Fitting a nanobody to a RelE/ParE family toxin

The surface this nanobody covers is mostly helical: a stretch of the target where a loop leads into a helix, with aromatic rings exposed near positively charged arginines. The target is a type II toxin-antitoxin system toxin of the RelE/ParE family, from Alphaproteobacteria. Every structure and outcome here comes from computer prediction, and none has been measured at the bench.

The target sequence is: MGYRFSEQALNDADALYQSSLDQFGPRAAERYFAFMLNAAQFAADHPLASPERTGSSIPLRVRYFGAHLLVYQTVEGGIVIQRIFHQNQDWFDLL

The starting nanobody is: QVKLEESGGGLVQAGGSLRLSCAASGSLSSNYLIGWFRQAPGKEREFVADIDWSDGSTYYADSVKGRFTIYRDNYKNTVYLQMNSLKPEDTAVYYCNAADVRRGTGYWGQGTQVTVSS

Modelled complex:
Amino acid sequence: MGYRFSEQALNDADALYQSSLDQFGPRAAERYFAFMLNAAQFAADHPLASPERTGSSIPLRVRYFGAHLLVYQTVEGGIVIQRIFHQNQDWFDLL
Amino acid sequence: QVKLEESGGGLVQAGGSLRLSCAASGSLSSNYLIGWFRQAPGKEREFVADIDWSDGSTYYADSVKGRFTIYRDNYKNTVYLQMNSLKPEDTAVYYCNAADVRRGTGYWGQGTQVTVSS
Repeated sequence: MGYRFSEQALNDADALYQSSLDQFGPRAAERYFAFMLNAAQFAADHPLASPERTGSSIPLRVRYFGAHLLVYQTVEGGIVIQRIFHQNQDWFDLL
Repeated sequence: QVKLEESGGGLVQAGGSLRLSCAASGSLSSNYLIGWFRQAPGKEREFVADIDWSDGSTYYADSVKGRFTIYRDNYKNTVYLQMNSLKPEDTAVYYCNAADVRRGTGYWGQGTQVTVSS
């Protein structure tokens, strides 16, 4: 099972990488980014294991990693990562 | 939780050497990169060097390669920055940083001043 990032999720990932680079340096940023990609792959391999967000017209699910979370939807053949948020954001208001 | 205490800063003539120490307290794991940033007056904080707690590998900013060496003492939970061939542009407050690459969090020391006189 595979994953892809929406255009919004790509922008979120870039912002995460840049923030990590500024706060922790190049190797920390690369490793945390790799950790995010592992979480994305886990969600793709187990698409129904994470809780579904209620009230959405499209079924959205949330997978946590470190201090962040992936918002994704299931599709044929895998998942689409729609957004990446910090756990301390009011992320459910932004969906 | 990790606490970091820097020491070893001071005043040194250009061309001289200085060794900074960063003593870490708390549990360190293989997920940590521990290293140094610096901030000169009126400038943004910049990365200097880090060391991987798991395998001891090192990484340096281009501006310090060949002059600075980072190394660790696992027994003392301490990271050192040996700074050789110091230049006035190395003048800054040097901060120790420990980044937990699994949690996406990090810890900072309070900083130690390094001043390189011409």

Residues are numbered sequentially along each chain, not by an antibody scheme. At the start, the binder's CDR2 forms salt bridges from Asp50 and Asp52 to the target's Arg27 and Arg31, while CDR3 reaches the target's Phe24, Phe35 and Ala67. Edits are always to the binder, and each mutant is compared with the baseline, the best design so far.

The first mutant combines Ser29Asn in CDR1 with Arg102Leu in CDR3, and predicted affinity is higher. Position 29 makes no lasting contact as either residue. Position 102 lies against the target's Phe35 both before and after, and leucine may be the more natural partner for that ring, though the edits are not tested separately. Both enter the baseline.

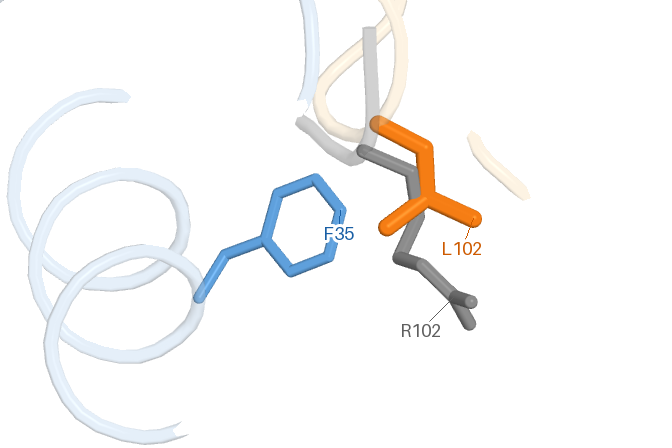
Arg102Leu beside the target's Phe35, with the old side chain gray, the new one orange and target residues blue. In every panel, a dashed line is a polar contact in that particular model; the text follows the consensus of the predictions, so the two can differ.

With Leu33Trp in CDR1 and Tyr59Trp in CDR2, the modelled interface deteriorates sharply. Leu33 had rested on the target's Arg27, Ala28 and Arg31, and Tyr59 on Pro26 and Arg27. Now the binder cannot be placed with confidence. Two bulky rings may crowd Arg27, but either edit could be responsible.

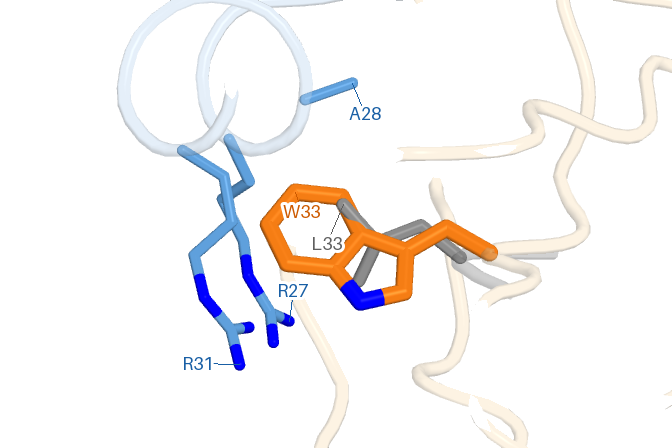
Leu33Trp with the target's Arg27, Ala28 and Arg31.

Pairing Leu33Gly with Ser57Val in CDR2 gives much lower predicted affinity, again without a reliable binding position. Glycine removes the side chain that covered the target's Arg27, Ala28 and Arg31. Ser57 had hydrogen-bonded to Arg27 through both backbone and side chain, and valine has no hydroxyl to offer. Either loss might matter.

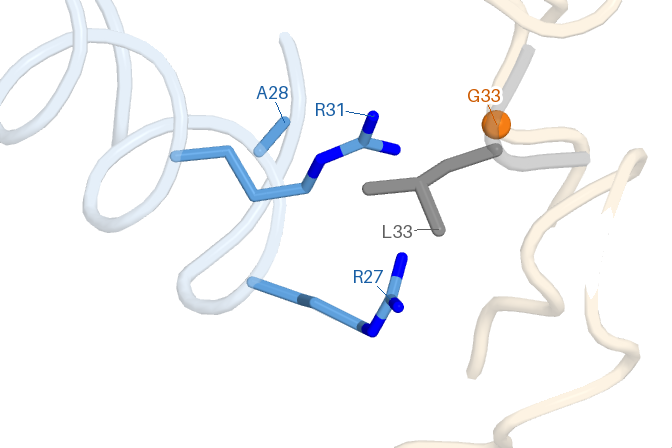
Leu33Gly shown against the target's Arg27, Ala28 and Arg31.

Tyr59Asp, on its own, lowers predicted affinity. The aspartate still touches the target's Arg27 but forms no salt bridge with it, and the contact with Pro26 is gone. Aromatic rings sit well against proline, and a short, charged side chain seems a poor substitute.

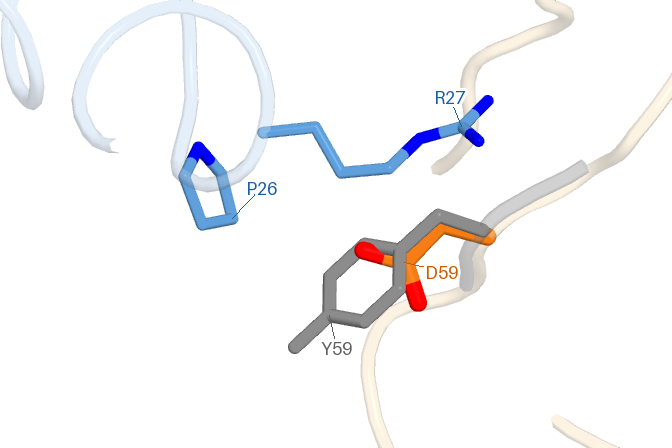
Tyr59Asp next to the target's Pro26 and Arg27.

The next mutant carries Asp50Asn in CDR2, and the modelled interface deteriorates severely. Asp50 had formed a salt bridge with the target's Arg27; with asparagine, no dependable arrangement of the two proteins emerges. Because the side chains are nearly identical in size and shape, the negative charge is very likely what counts.

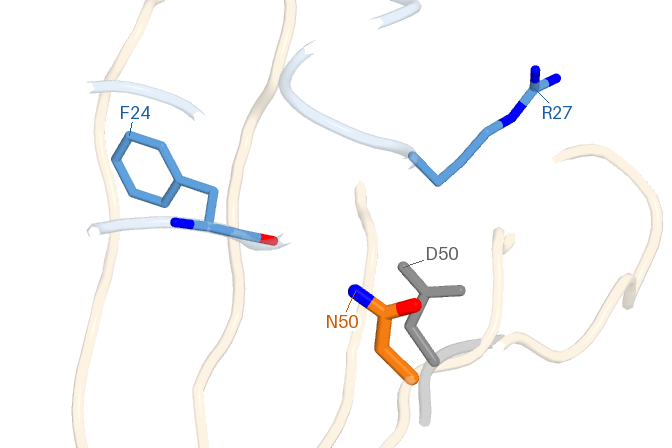
Asp50Asn with the target's Phe24 and Arg27.

Predicted affinity is lower for Tyr59Asn. Like aspartate, asparagine keeps the target's Arg27 and loses Pro26. A neutral and a charged residue behaving alike suggests that the cost comes from giving up the tyrosine ring, more than from adding charge.

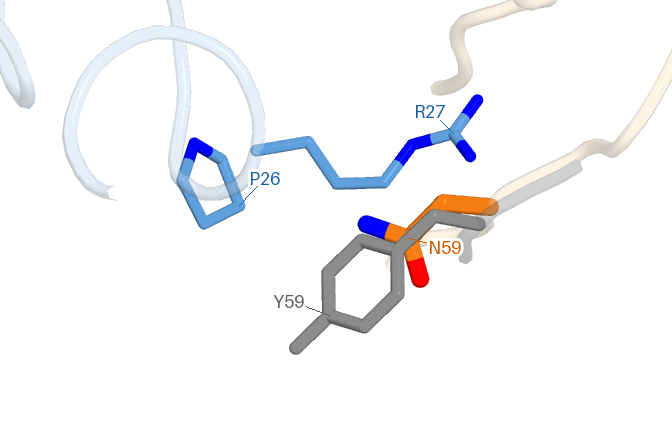
Tyr59Asn alongside the target's Pro26 and Arg27.

Asp50Tyr and Thr58Tyr, both in CDR2, together send predicted affinity far lower, and the binder's placement becomes uncertain. Thr58 had only grazed the target's Arg27. Losing the Asp50 salt bridge could be explanation enough, given the asparagine mutant, although the second tyrosine may contribute.

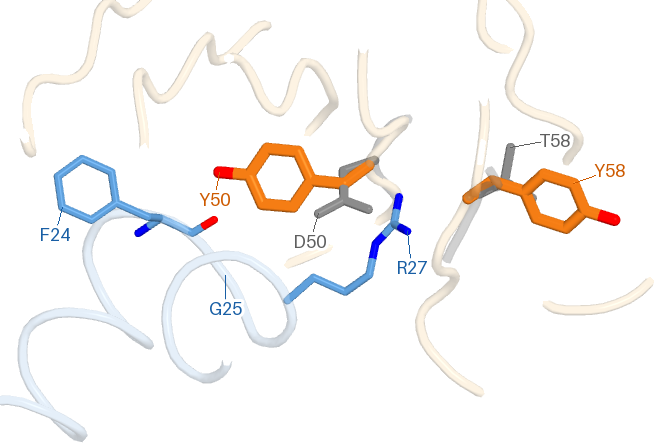
Asp50Tyr and Thr58Tyr, overlaid on the earlier design's pose, with the target's Phe24, Gly25 and Arg27.

When Gly104Tyr is made in CDR3, the modelled interface improves. The glycine had merely brushed the target's Phe24 and Tyr32. Tyrosine nestles among Leu16, Ser20, Phe24, Tyr32, Ala67 and His68, and hydrogen-bonds to Ser19 and Ser20. It appears to fill a vacant pocket whose mix of greasy and polar walls suits a ring with a polar tip. Tyr104 joins the baseline.

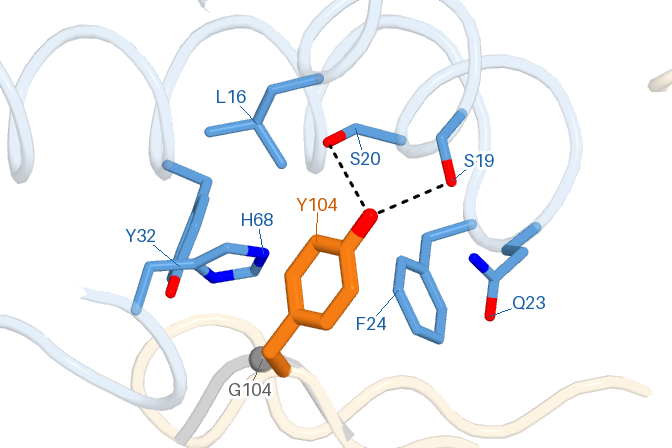
Gly104Tyr among the target's Leu16, Ser19, Ser20, Gln23, Phe24, Tyr32 and His68.

Gly106Leu, further along CDR3, makes the modelled interface deteriorate. Gly106 had been at the fringe of the target's Phe24, whereas the leucine meets the target's Leu37 and Asn38, with the whole binder docked differently. Perhaps the original arrangement has no room for this side chain, or needs glycine's flexibility.

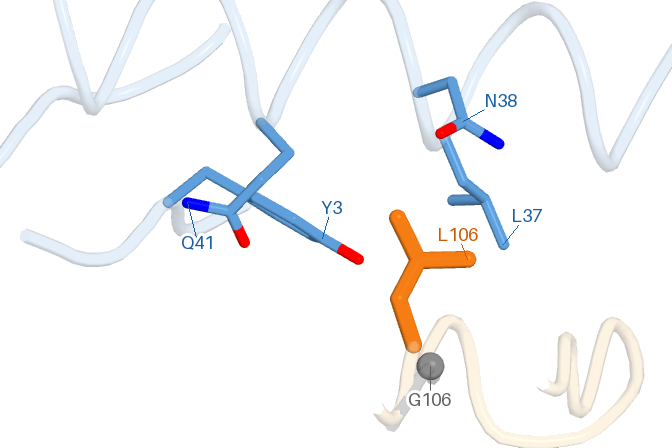
Gly106Leu, with the old binder overlaid on the new pose, near the target's Tyr3, Leu37, Asn38 and Gln41.

Ile51Glu in CDR2 leaves predicted affinity essentially unchanged. Both residues make only glancing contact with the target's Arg27, and the glutamate forms no salt bridge. An acid apparently has to be aimed at an arginine to help, and the baseline keeps Ile51.

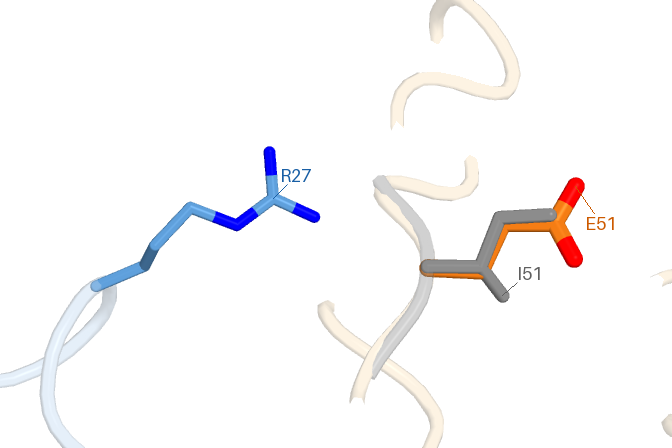
Ile51Glu near the target's Arg27.

For Tyr104Leu, predicted affinity comes out lower. Leucine still meets the target's Ser20, Phe24 and Tyr32, but it loses Leu16, Ala67, His68 and the hydrogen bonds to the serines. The binder's Val101 also parts from the target's Tyr32. Hydrophobic bulk alone does not seem to satisfy this pocket.

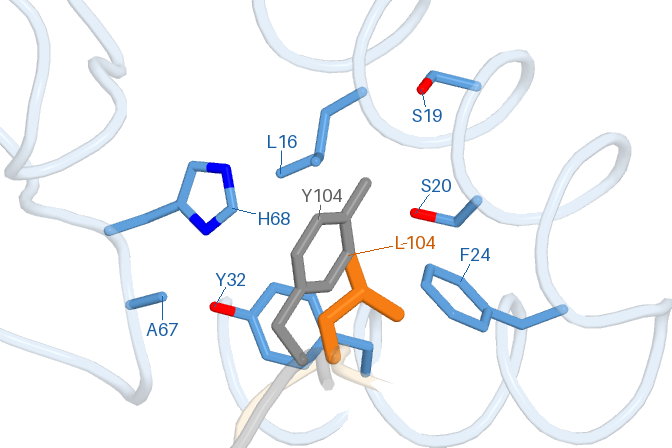
Tyr104Leu with the target's Leu16, Ser19, Ser20, Phe24, Tyr32, Ala67 and His68.

With Tyr104His, the modelled interface holds about level. Histidine keeps a hydrogen bond to the target's Ser20 and lies against Phe24, Tyr32 and His68, while giving up Leu16, Ser19 and Ala67. Taken with leucine, this suggests that a flat ring able to hydrogen-bond to Ser20 matters more than tyrosine's full reach. Tyr104 stays in the baseline.

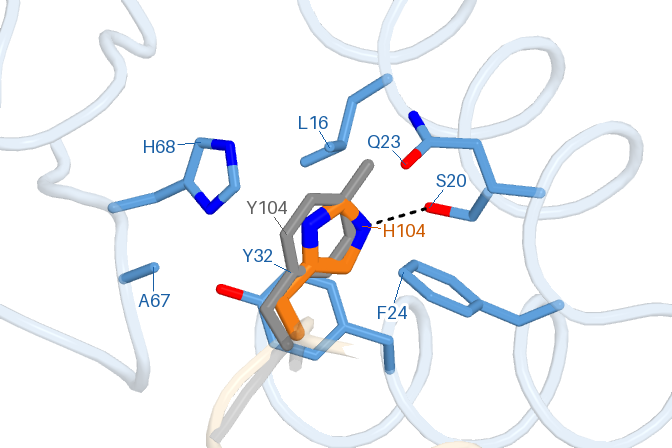
Tyr104His with the target's Leu16, Ser20, Gln23, Phe24, Tyr32, Ala67 and His68.

A mutant with Ser57Trp in CDR2 and Arg103Trp in CDR3 has lower predicted affinity. Trp57 retains the backbone hydrogen bond to the target's Arg27 but loses the one from serine's side chain. Arg103, by now scarcely touching the target's Ala67, gives way to a ring that rests on Gly66, and the binder's Tyr104 loses Ala67. The cost could arise at either site.

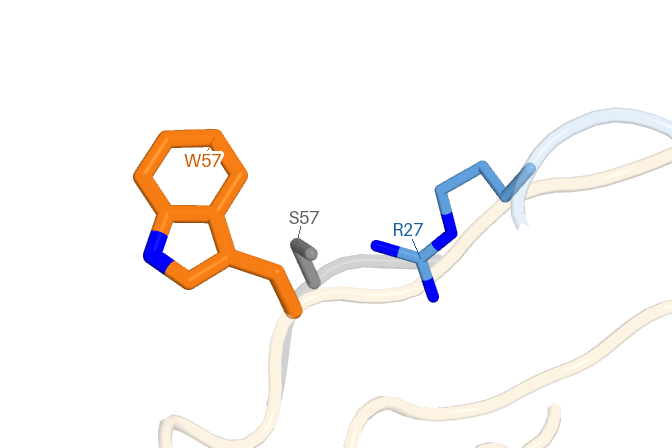
Ser57Trp beside the target's Arg27.

The modelled interface deteriorates with Tyr59Met in CDR2 and Asn97Trp at the base of CDR3. Methionine preserves contact with the target's Pro26 and Arg27, and Trp97 leans on Phe24, where asparagine had only skimmed Gln23 and Phe24. These contacts do not explain the decline, and neither edit can be singled out.

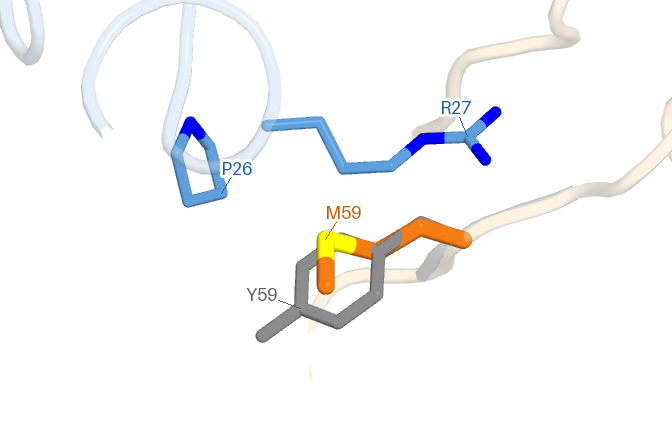
Tyr59Met against the target's Pro26 and Arg27.

Asp52Trp in CDR2 brings a steep fall in predicted affinity. Tryptophan lies against the target's Arg27 and Arg31, but the salt bridge to Arg31 is gone, and the binder's framework Phe47 comes away from Gly25. Aromatic rings often pair well with arginine, yet here the ring seems unable to replace a small, well-placed acid.

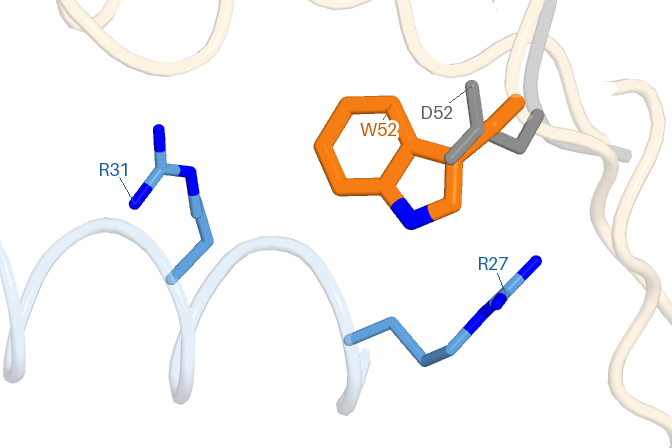
Asp52Trp with the target's Arg27 and Arg31.

Changing CDR3 by Ala99Phe yields higher predicted affinity. Alanine had touched only the target's Phe24, and phenylalanine spans Phe24 and Ala28. The framework joins in, with the binder's Phe37 gaining the target's Gln23 and the binder's Trp108 gaining Phe24. A tighter aromatic cluster around Phe24 plausibly outweighs two losses: the binder's Val101 leaves Ala28, and Tyr104 no longer hydrogen-bonds to Ser19. Phe99 is kept.

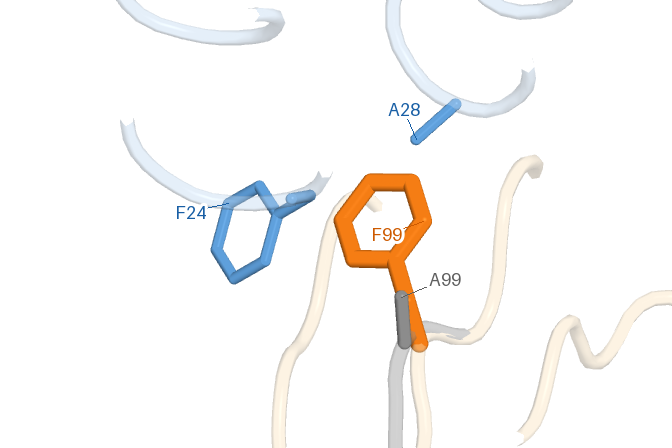
Ala99Phe beside the target's Phe24 and Ala28.

That mutant is the best design overall, carrying Ser29Asn, Ala99Phe, Arg102Leu and Gly104Tyr. Its predicted affinity is far higher than that of the starting nanobody, and its interface is modelled with confidence.

Its sequence is: QVKLEESGGGLVQAGGSLRLSCAASGSLNSNYLIGWFRQAPGKEREFVADIDWSDGSTYYADSVKGRFTIYRDNYKNTVYLQMNSLKPEDTAVYYCNAFDVLRYTGYWGQGTQVTVSS

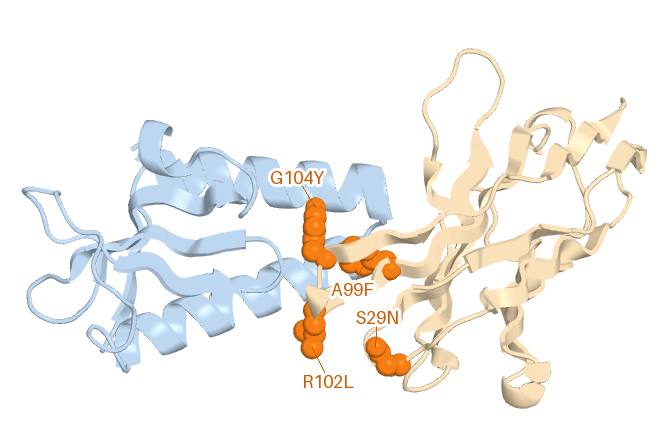
The whole final complex, with the target pale blue, the binder pale orange and side chains that differ from the start as orange spheres.

Against this target, the predictions favor a binder that answers the two arginines with acids: Asp50 for the target's Arg27 and Asp52 for Arg31. Around them, they favor keeping the binder's Tyr59 over the target's Pro26. Leu33 and Ser57 also look worth preserving beside Arg27, though each is only changed alongside another edit.

In CDR3, the predictions favor rings around the target's Phe24: phenylalanine at binder position 99, and at 104 a ring that can hydrogen-bond to Ser20, with tyrosine and histidine performing about equally. Leucine at 102 sits comfortably on the target's Phe35, though its individual benefit is unproven. They argue against replacing either aspartate, putting short polar residues at 59, or placing leucine at 104 or 106. Extra bulk is not a general remedy, since every mutant that adds tryptophan has lower predicted affinity; larger side chains appear to pay off where a small residue leaves room beside Phe24, as at 99 and 104.